Interviewer: A tyrosine on a loop marks this site on the S1 motif domain of small ribosomal subunit protein bS1, from Rhizobium meliloti. The binder is a nanobody, and numbering is sequential along each chain.

The target sequence: GKKISGTVTNITDYGAFVELEPGIEGLIHISEMSWTKKNVHPGKILSTSQEVDVVVLEVDPTKRRISLGLK

The starting nanobody: QVQLVESGGGLVQAGGSLRLSCAASGSIDGIAATGWYRQAPGKQRELVAVISSLGATWYADSVEGRSTISSDNAKNTVYLQLSSLKPEDTAVYYCNAMWRDRGPSRPITHYWGQGTQVTVSS

Co-folded model of the target and the binder:
């Protein structure tokens, strides 16, 4: 649930990677992007190098994965 | 390197069900998400469903309510359960793994299976 800022680094069919700190990234899964418009590709919502406000949904330190949502 | 092997396709009558499987091997810890795509003859490939390595799921409108994507981490296998099948679901179904290891300085790689045919008769 923590709200933080990051920079979009990559956009894919499955969602967008966001760098939160140097070397630390999370994934905004495509399911978190459909809140505003259904069936819209992540590239229509976000652009690379864009600054975004995100919410941390889940952290798995074993897998070193962070799941993010759009604020 | 990741290898993906799809199975479970076939001929089924309308209204029936199939479970597609995508077994992954190789450097699987780098898989961030797995998706199923389909491509019908003469049409563009379309994304059907996605599951992230942390379990988040998404479904295209065309299959929402009639499909379930799931994973069995012990078998490194992702499943797509299709039910209430219609002739318009006829397509080659492809599994795709999005590989992303250790953050933003590493490239994203997509690995594809060879596809499994689903044919729905009326």
């Amino acid at each position: 649930g923590k709200k933080i800022s990051g920079t979009v680094t990559n956009i894919t069919d499955y969602g967008a990677f966001v760098e939160l700190e140097p070397g630390i990234e999370g994934l905004i899964h495509i399911s978190e992007m459909s809140w505003t418009k259904k069936n819209v590709h992540p590239g229509k919502i976000l652009s690379t190098s864009q600054e975004v406000d995100v919410v941390v949904l889940e952290v798995d330190p074993t897998k070193r994965r962070i799941s993010l949502g759009l604020k | 390197q990741v290898q993906l092997v799809e199975s479970g396709g076939g001929l089924v009558q309308a209204g029936g069900s199939l479970r597609l499987s995508c077994a992954a091997s190789g450097s699987i810890d780098g898989i961030a998400a797995t998706g199923w795509y389909r491509q019908a003859p003469g049409k563009q490939r379309e994304l059907v469903a996605v599951i992230s390595s942390l379990g988040a799921t998404w479904y295209a409108d065309s299959v929402e309510g009639r499909s379930t994507i799931s994973s069995d981490n012990a078998k490194n296998t992702v499943y797509l359960q299709l039910s209430s099948l219609k002739p318009e679901d006829t397509a080659v179904y492809y599994c795709n793994a999005m590989w992303r290891d250790r953050g933003p300085s590493r490239p994203i790689t997509h690995y594809w299976g060879q596809g499994t045919q689903v044919t729905v008769s009326s």

How do they meet?

Designer: That tyrosine, the target's Tyr14, sits among framework residues and all three binding loops, the CDRs. CDR2 also covers target His29, while CDR3 lies across target Phe17. Every structure and every effect on binding here comes from a computational prediction, with nothing measured.

Interviewer: What comes of p.Asn96Val/p.Pro104Phe, both in CDR3?

Designer: The mutant is a poorer predicted binder than the start. Val96 keeps the backbone hydrogen bond to target Tyr14 but loses asparagine's side-chain bond and packing there. Proline lay against target Thr9, Glu19 and Glu25, whereas Phe104 only grazes target Gly23. Either loss could matter.

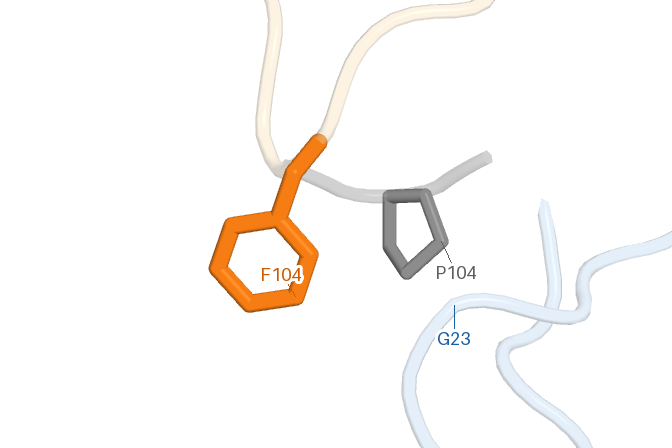
The p.Pro104Phe swap near target Gly23, with the old binder laid onto the new pose, the old side chain gray, the new one orange and the target blue. The close-ups each come from a single predicted structure, whose polar contacts are dashed; the text follows the consensus of the predictions, so the two can differ.

Interviewer: And p.Ala32Arg/p.Leu54Val, in CDR1 and CDR2?

Designer: That gives a poorer predicted binder. Arg32 gains a salt bridge to target Glu25 but brings its positive charge near target Arg65, which loses its bond to the binder's Gly30 backbone. Leu54 reached target Glu58, Asp60, Arg65 and Ser67; of these, the shorter valine keeps only Glu58.

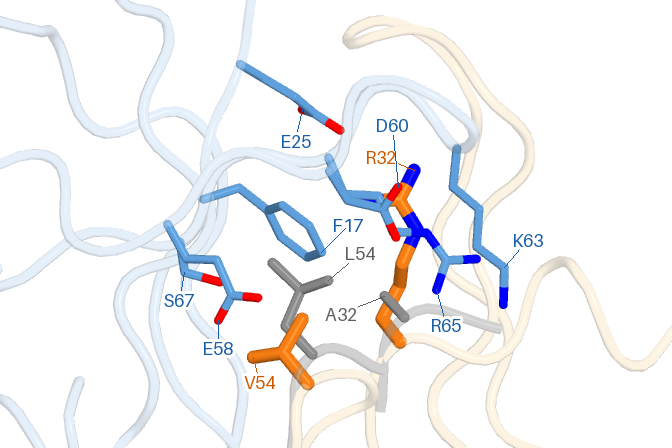
The p.Ala32Arg/p.Leu54Val swaps with target Glu25, Glu58, Asp60, Arg65 and Ser67.

Interviewer: How about p.Val50Thr/p.Ser52Thr, in CDR2?

Designer: This is a better predicted binder and becomes the best design so far, so both swaps carry forward. Position 50 still rests on target Tyr14 and His29, and position 52 on that same histidine, leaving the gain unexplained. An added hydroxyl at 50 and methyl at 52 may simply fit these polar rings better.

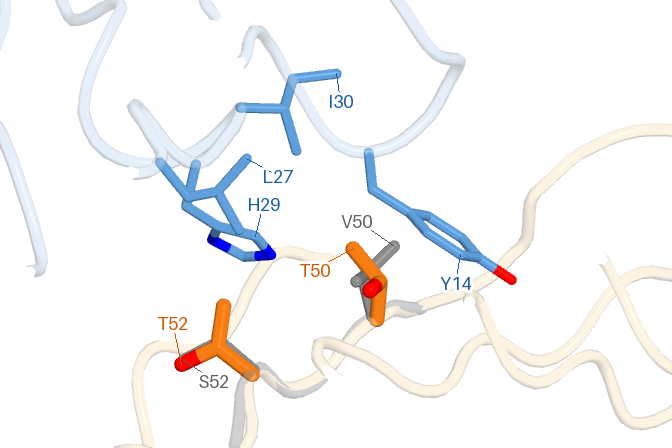
The p.Val50Thr/p.Ser52Thr swaps beside target Tyr14 and His29.

Interviewer: What does p.Ala33Ser/p.Asp101Glu do?

Designer: It makes a poorer predicted binder than the best design so far. In CDR1, Ser33 meets target Tyr14 as alanine did, while in CDR3, Glu101 gives up a faint touch on target Arg65. Such small differences offer no clear cause.

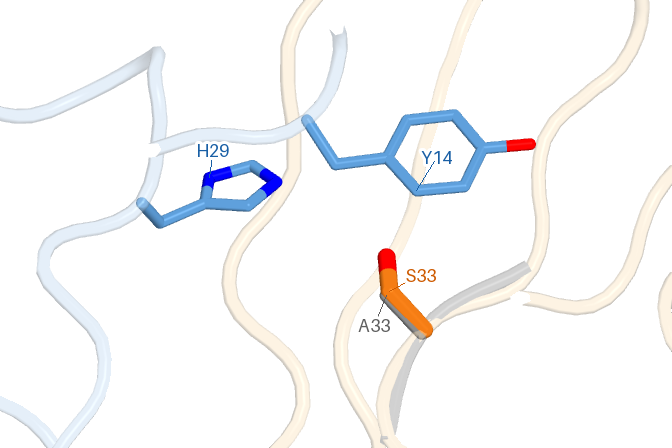
The p.Ala33Ser swap with target Tyr14 and His29.

Interviewer: And p.Ala32Leu/p.Thr57Asp?

Designer: A poorer predicted binder results. Leu32 settles against target Phe17 and Arg65, which alanine hardly reached, and position 57 in CDR2 stays peripheral. However, the binder's Gly30 and Arg100 lose hydrogen bonds to target Arg65 and Asn10, respectively. Bulk at 32 may displace its neighbours.

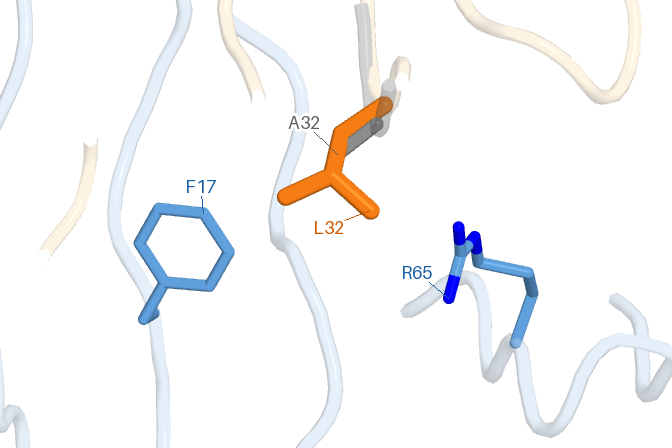
The p.Ala32Leu swap beside target Phe17 and Arg65.

Interviewer: Where does p.Thr50Val/p.Met98Leu land?

Designer: It is a much poorer predicted binder. Position 50 returns to valine with the same partners. In CDR3, Leu98 retains target Thr12, Tyr14 and Phe17 but misses target Leu27. Branched leucine may follow this surface less well than flexible methionine, though the reversal at 50 could share the cost.

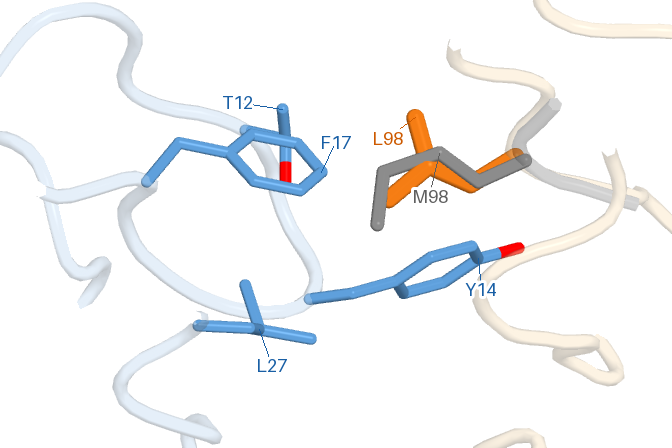
The p.Met98Leu swap among target Thr12, Tyr14, Phe17 and Leu27.

Interviewer: What about p.Gly35Ala/p.Thr50Leu/p.Leu54Tyr/p.Pro104Leu, across all three loops?

Designer: The mutant is a far poorer predicted binder, with no reliable placement on the target, so its contacts cannot be read. Gly35 and Thr50 both adjoined target Tyr14, and enlarging them might crowd that ring, but the larger residues at 54 and 104 are also suspects.

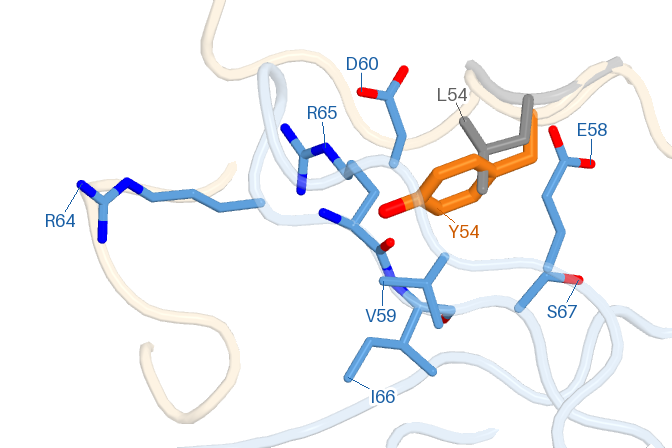
The p.Leu54Tyr swap, with the mutant laid onto the earlier design's pose, near target Glu58, Asp60 and Arg65.

Interviewer: And p.Ala32Ile/p.Pro104Asp?

Designer: This too is a much poorer predicted binder. Ile32 reaches target Phe17, but the binder's Gly30 loses its bond to target Arg65, as with the other enlargements at 32. Asp104 leaves proline's patch on target Thr9, Glu19 and Gly23, perhaps repelled by the glutamate.

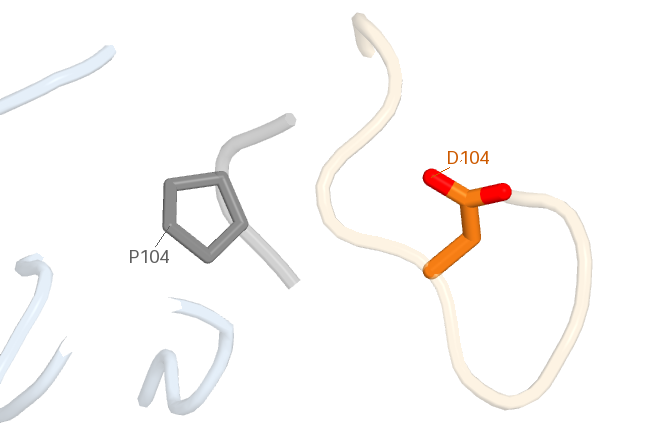
The p.Pro104Asp swap, with the old binder laid onto the new pose and no target residue close enough to draw.

Interviewer: How does p.Ala56Glu/p.Tyr59Lys/p.Arg100Lys/p.His110Asn fare?

Designer: It is a better predicted binder, and all four swaps join the best design so far. In CDR2, Glu56 keeps alanine's contact with target His29 and adds a hydrogen bond to target Ser67, despite the like charge of target Glu32 nearby. Position 59 stays off the interface.

In CDR3, Lys100 loses arginine's bond to target Asn10 but preserves the packing on target Phe17, salt bridge to target Glu25 and backbone bond to target Arg65. Asn110 drops a faint contact with target Tyr14, and the binder's Gly103 backbone now bonds to target Glu25. The new bonds may explain the gain, but no single swap can claim it.

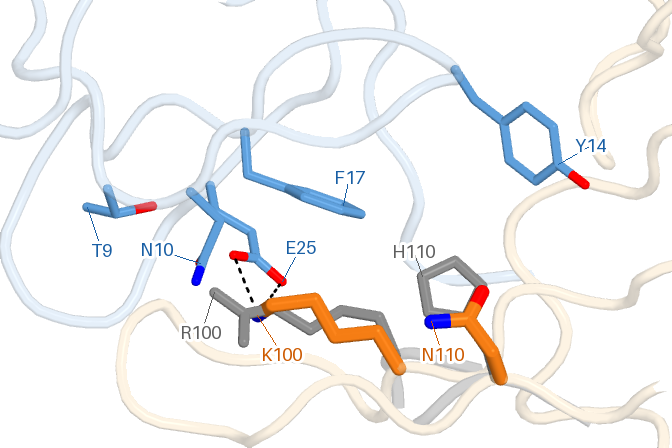
The p.Arg100Lys/p.His110Asn swaps with target Asn10, Tyr14, Phe17 and Glu25.

Interviewer: What happens with p.Gly35Ile/p.Glu56Asn?

Designer: The result is a far poorer predicted binder that finds no dependable position on the target. Gly35 bonded to target Tyr14 through its backbone, and Glu56 to target Ser67. Both mutants that give 35 a side chain lose their placement, suggesting there is little room, though neither isolates that swap.

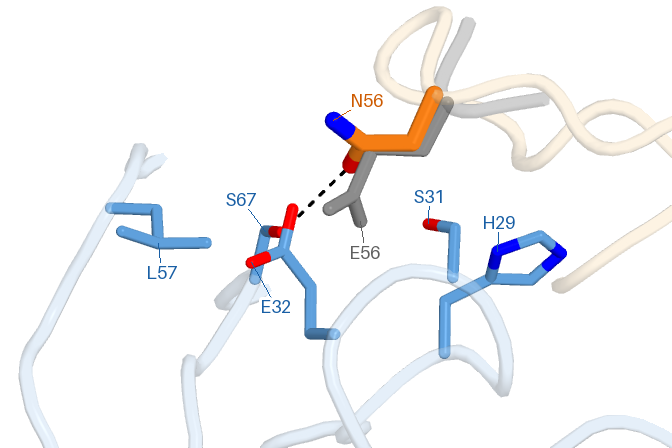
The p.Glu56Asn swap near target His29, Glu32 and Ser67.

Interviewer: And p.Leu54Pro/p.Pro104Ser?

Designer: That pair yields a much poorer predicted binder. Pro54 only skims the patch leucine covered around target Glu58 and Arg65, and neighbouring Ser53 loses its backbone bond to target Lys63. Ser104 trades proline's packing on target Glu19, Gly23 and Glu25 for a light touch on the last. Both loops appear to loosen.

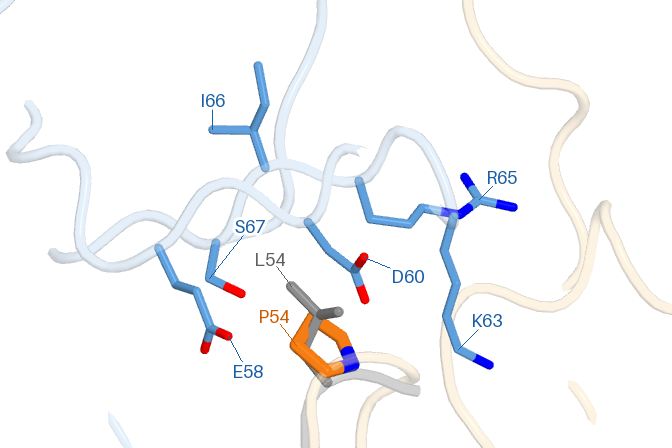
The p.Leu54Pro swap with target Glu58, Asp60, Lys63 and Arg65.

Interviewer: What of p.Ser53Ala/p.Glu56Gln, in CDR2?

Designer: It is a comparable predicted binder, and neither swap is kept. Ala53 still bonds to target Lys63, since that bond uses the backbone. Gln56 holds on to target His29 and Ser67 without the like charge near target Glu32, so a negative charge at 56 seems dispensable. Any relief may be offset by framework Asp61 losing its bonds to target Asn39.

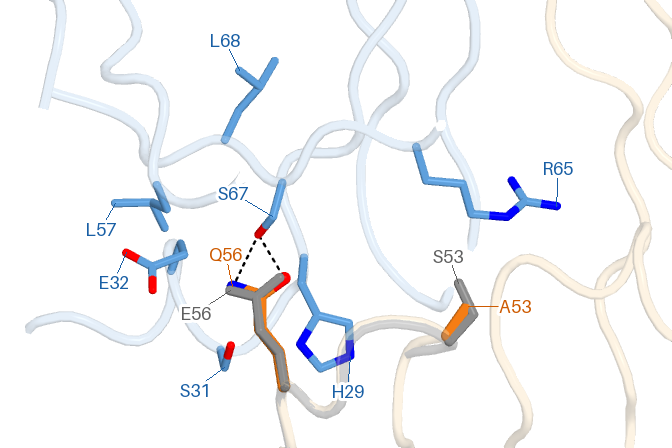
The p.Ser53Ala/p.Glu56Gln swaps with target His29, Glu32, Arg65 and Ser67.

Interviewer: And p.Gly30Pro/p.Ile31Val/p.Glu56Asp/p.Trp58Tyr?

Designer: Together they make a poorer predicted binder. The CDR1 swaps leave contacts with target Arg65 unchanged, and Asp56 still bonds to target Ser67. Tyr58 in CDR2 covers target Ile30 and Ser31 but lacks tryptophan's hydrogen bond to target Ser34, while the binder's Leu54 slips off target Glu58.

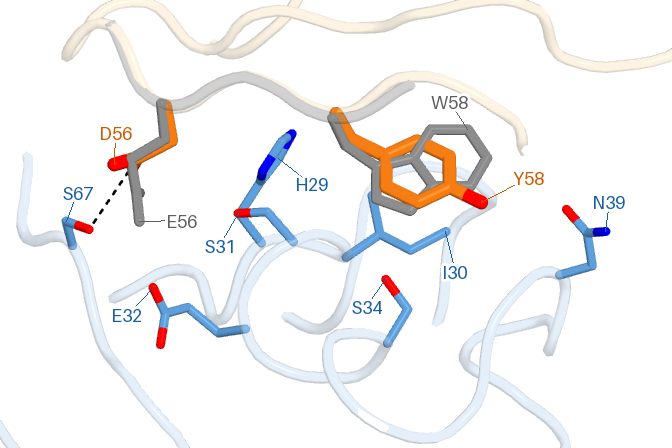
The p.Glu56Asp/p.Trp58Tyr swaps near target His29, Ile30, Ser34 and Ser67.

Interviewer: How does p.Trp58Tyr/p.Ile108Leu compare?

Designer: Against the best design so far, it is a poorer predicted binder. Leu108 in CDR3 keeps isoleucine's partners, target Asn10 and Phe17. Tyr58 again misses target Ser34, which hints that tryptophan's ring NH is usefully placed.

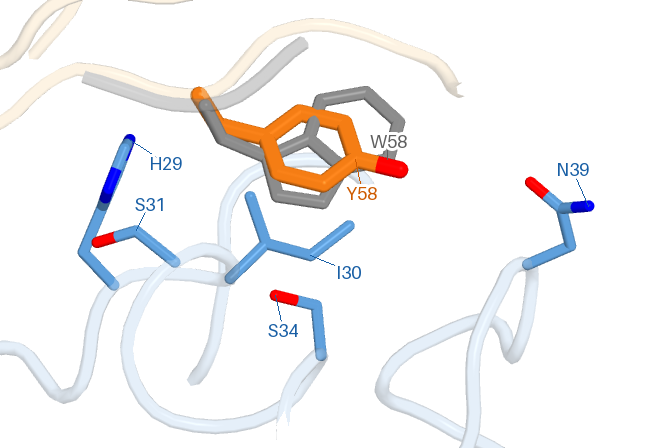
The p.Trp58Tyr swap beside target Ile30, Ser31 and Ser34.

Interviewer: What about p.Met98Arg/p.Pro104Asn?

Designer: This mutant is a far poorer predicted binder. Arg98 keeps target Tyr14 but loses target Thr12 and Phe17; a charged tip probably suits that largely aromatic surface badly. Asn104 gains a hydrogen bond to target Glu19, yet gives up proline's contacts with target Gly23 and Glu25.

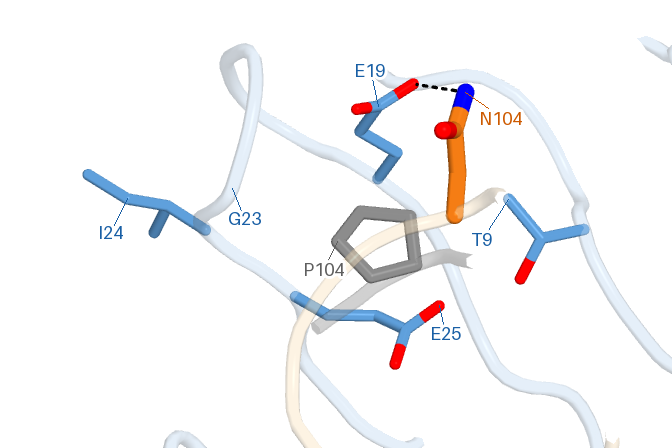
The p.Pro104Asn swap with target Glu19, Gly23 and Glu25.

Interviewer: And p.Gly30Leu/p.Ala33Ser/p.Ser53Leu/p.Glu56Tyr?

Designer: It is a poorer predicted binder by a wide margin. The CDR1 swaps keep their contacts, but Leu53 leans on target Lys63 in place of bonding to it. Tyr56 leaves target His29 for target Leu57 and Glu58, and the binder's Leu54 loses target Arg65 and Ser67. The added bulk may shift CDR2.

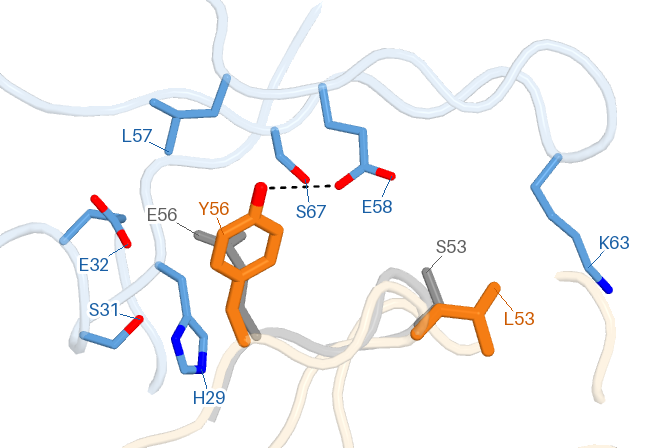
The p.Ser53Leu/p.Glu56Tyr swaps among target His29, Leu57, Glu58 and Lys63.

Interviewer: What does p.Ile31Leu/p.Thr34Tyr/p.Thr57Val/p.Met98Leu give?

Designer: A much poorer predicted binder. Leu31 gains a backbone bond to target Arg65, positions 34 and 57 remain marginal, and Leu98 keeps methionine's partners. The binder's Asn96 loses its backbone bond to target Tyr14, and its Arg102 comes off target Arg65. Leucine at 98 again accompanies a large drop, though the contacts hardly account for its size.

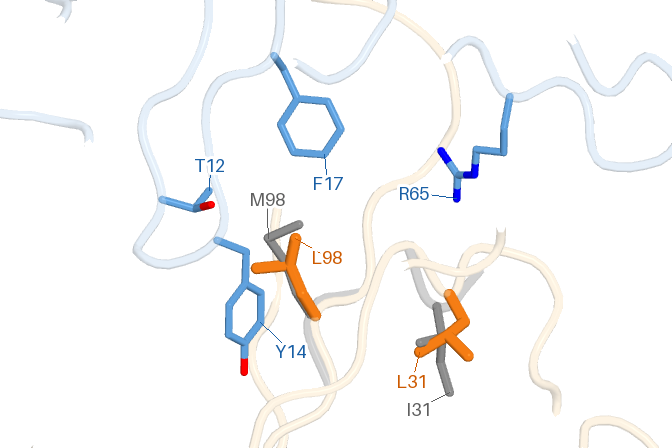
The p.Ile31Leu/p.Met98Leu swaps with target Thr12, Tyr14, Phe17 and Arg65.

Interviewer: And p.Thr57Leu/p.Asn96Leu?

Designer: That one is a poorer predicted binder. Position 57 still only brushes target His29 and Ser31. Leu96 preserves the packing and backbone bond to target Tyr14 but, like valine, cannot supply asparagine's side-chain hydrogen bond, the likely cost.

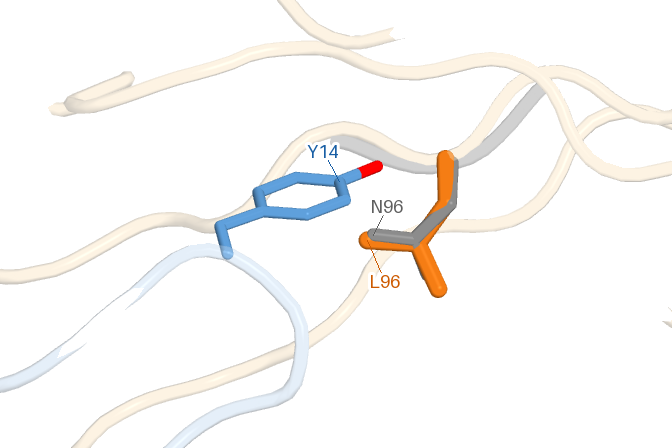
The p.Asn96Leu swap beside target Tyr14.

Interviewer: How about p.Asp29Ala/p.Thr50Ile/p.Thr52Val/p.Arg102Val?

Designer: These produce a far poorer predicted binder. Ala29 stays peripheral in CDR1, and Val52 still meets target His29, but Ile50 loses that histidine. In CDR3, Val102 retains target Arg64 while losing arginine's contact with target Arg65 and its bond to the target's Lys63 backbone. Removing polar groups from both CDR2 and CDR3 may contribute.

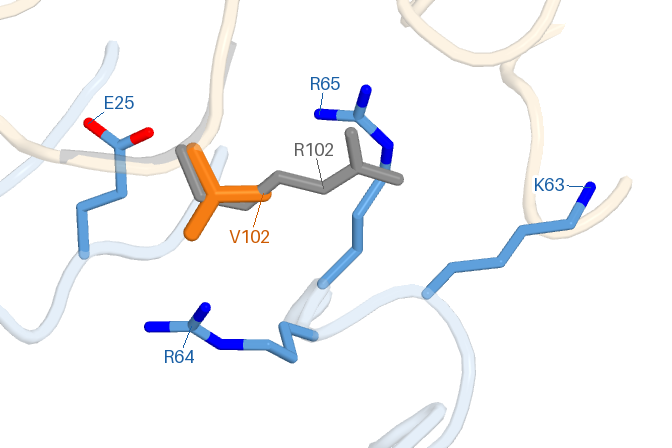
The p.Arg102Val swap near target Lys63, Arg64 and Arg65.

Interviewer: Which design comes out best overall?

Designer: The one carrying p.Val50Thr/p.Ser52Thr/p.Ala56Glu/p.Tyr59Lys/p.Arg100Lys/p.His110Asn. It is a better predicted binder than the start, with a confidently modelled interface.

Its sequence: QVQLVESGGGLVQAGGSLRLSCAASGSIDGIAATGWYRQAPGKQRELVATITSLGETWKADSVEGRSTISSDNAKNTVYLQLSSLKPEDTAVYYCNAMWKDRGPSRPITNYWGQGTQVTVSS

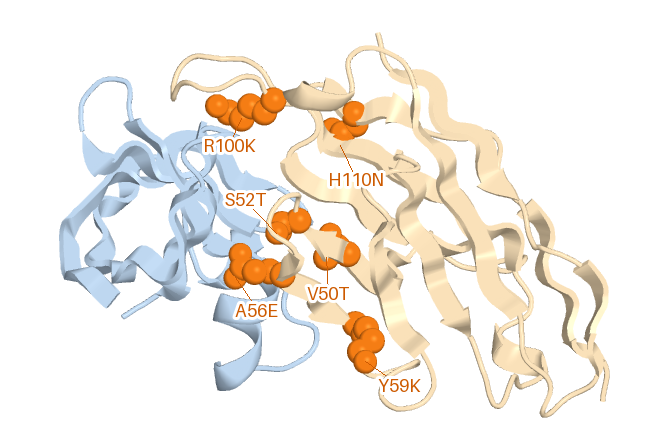
The whole final complex, with the target pale blue, the binder pale orange and side chains that differ from the start as orange spheres.

Interviewer: So what does this target want from a binder?

Designer: Since the swaps came in groups, each preference is an inference. Around target Tyr14, the predictions favor a close fit: glycine at 35, alanine at 33, a hydrogen-bonding asparagine at 96 and a flexible methionine at 98 that extends to target Phe17.

In CDR2, they favor threonines at 50 and 52 against target His29, leucine at 54 spanning the strands, glutamate or glutamine at 56 to reach target Ser67, and tryptophan at 58 for target Ser34. In CDR3, they favor a positive residue at 100 facing target Glu25, arginine at 102 and proline at 104.

They argue against any side chain at 35, extra bulk at 32, branching or charge at 98, and replacing Leu54 or Pro104.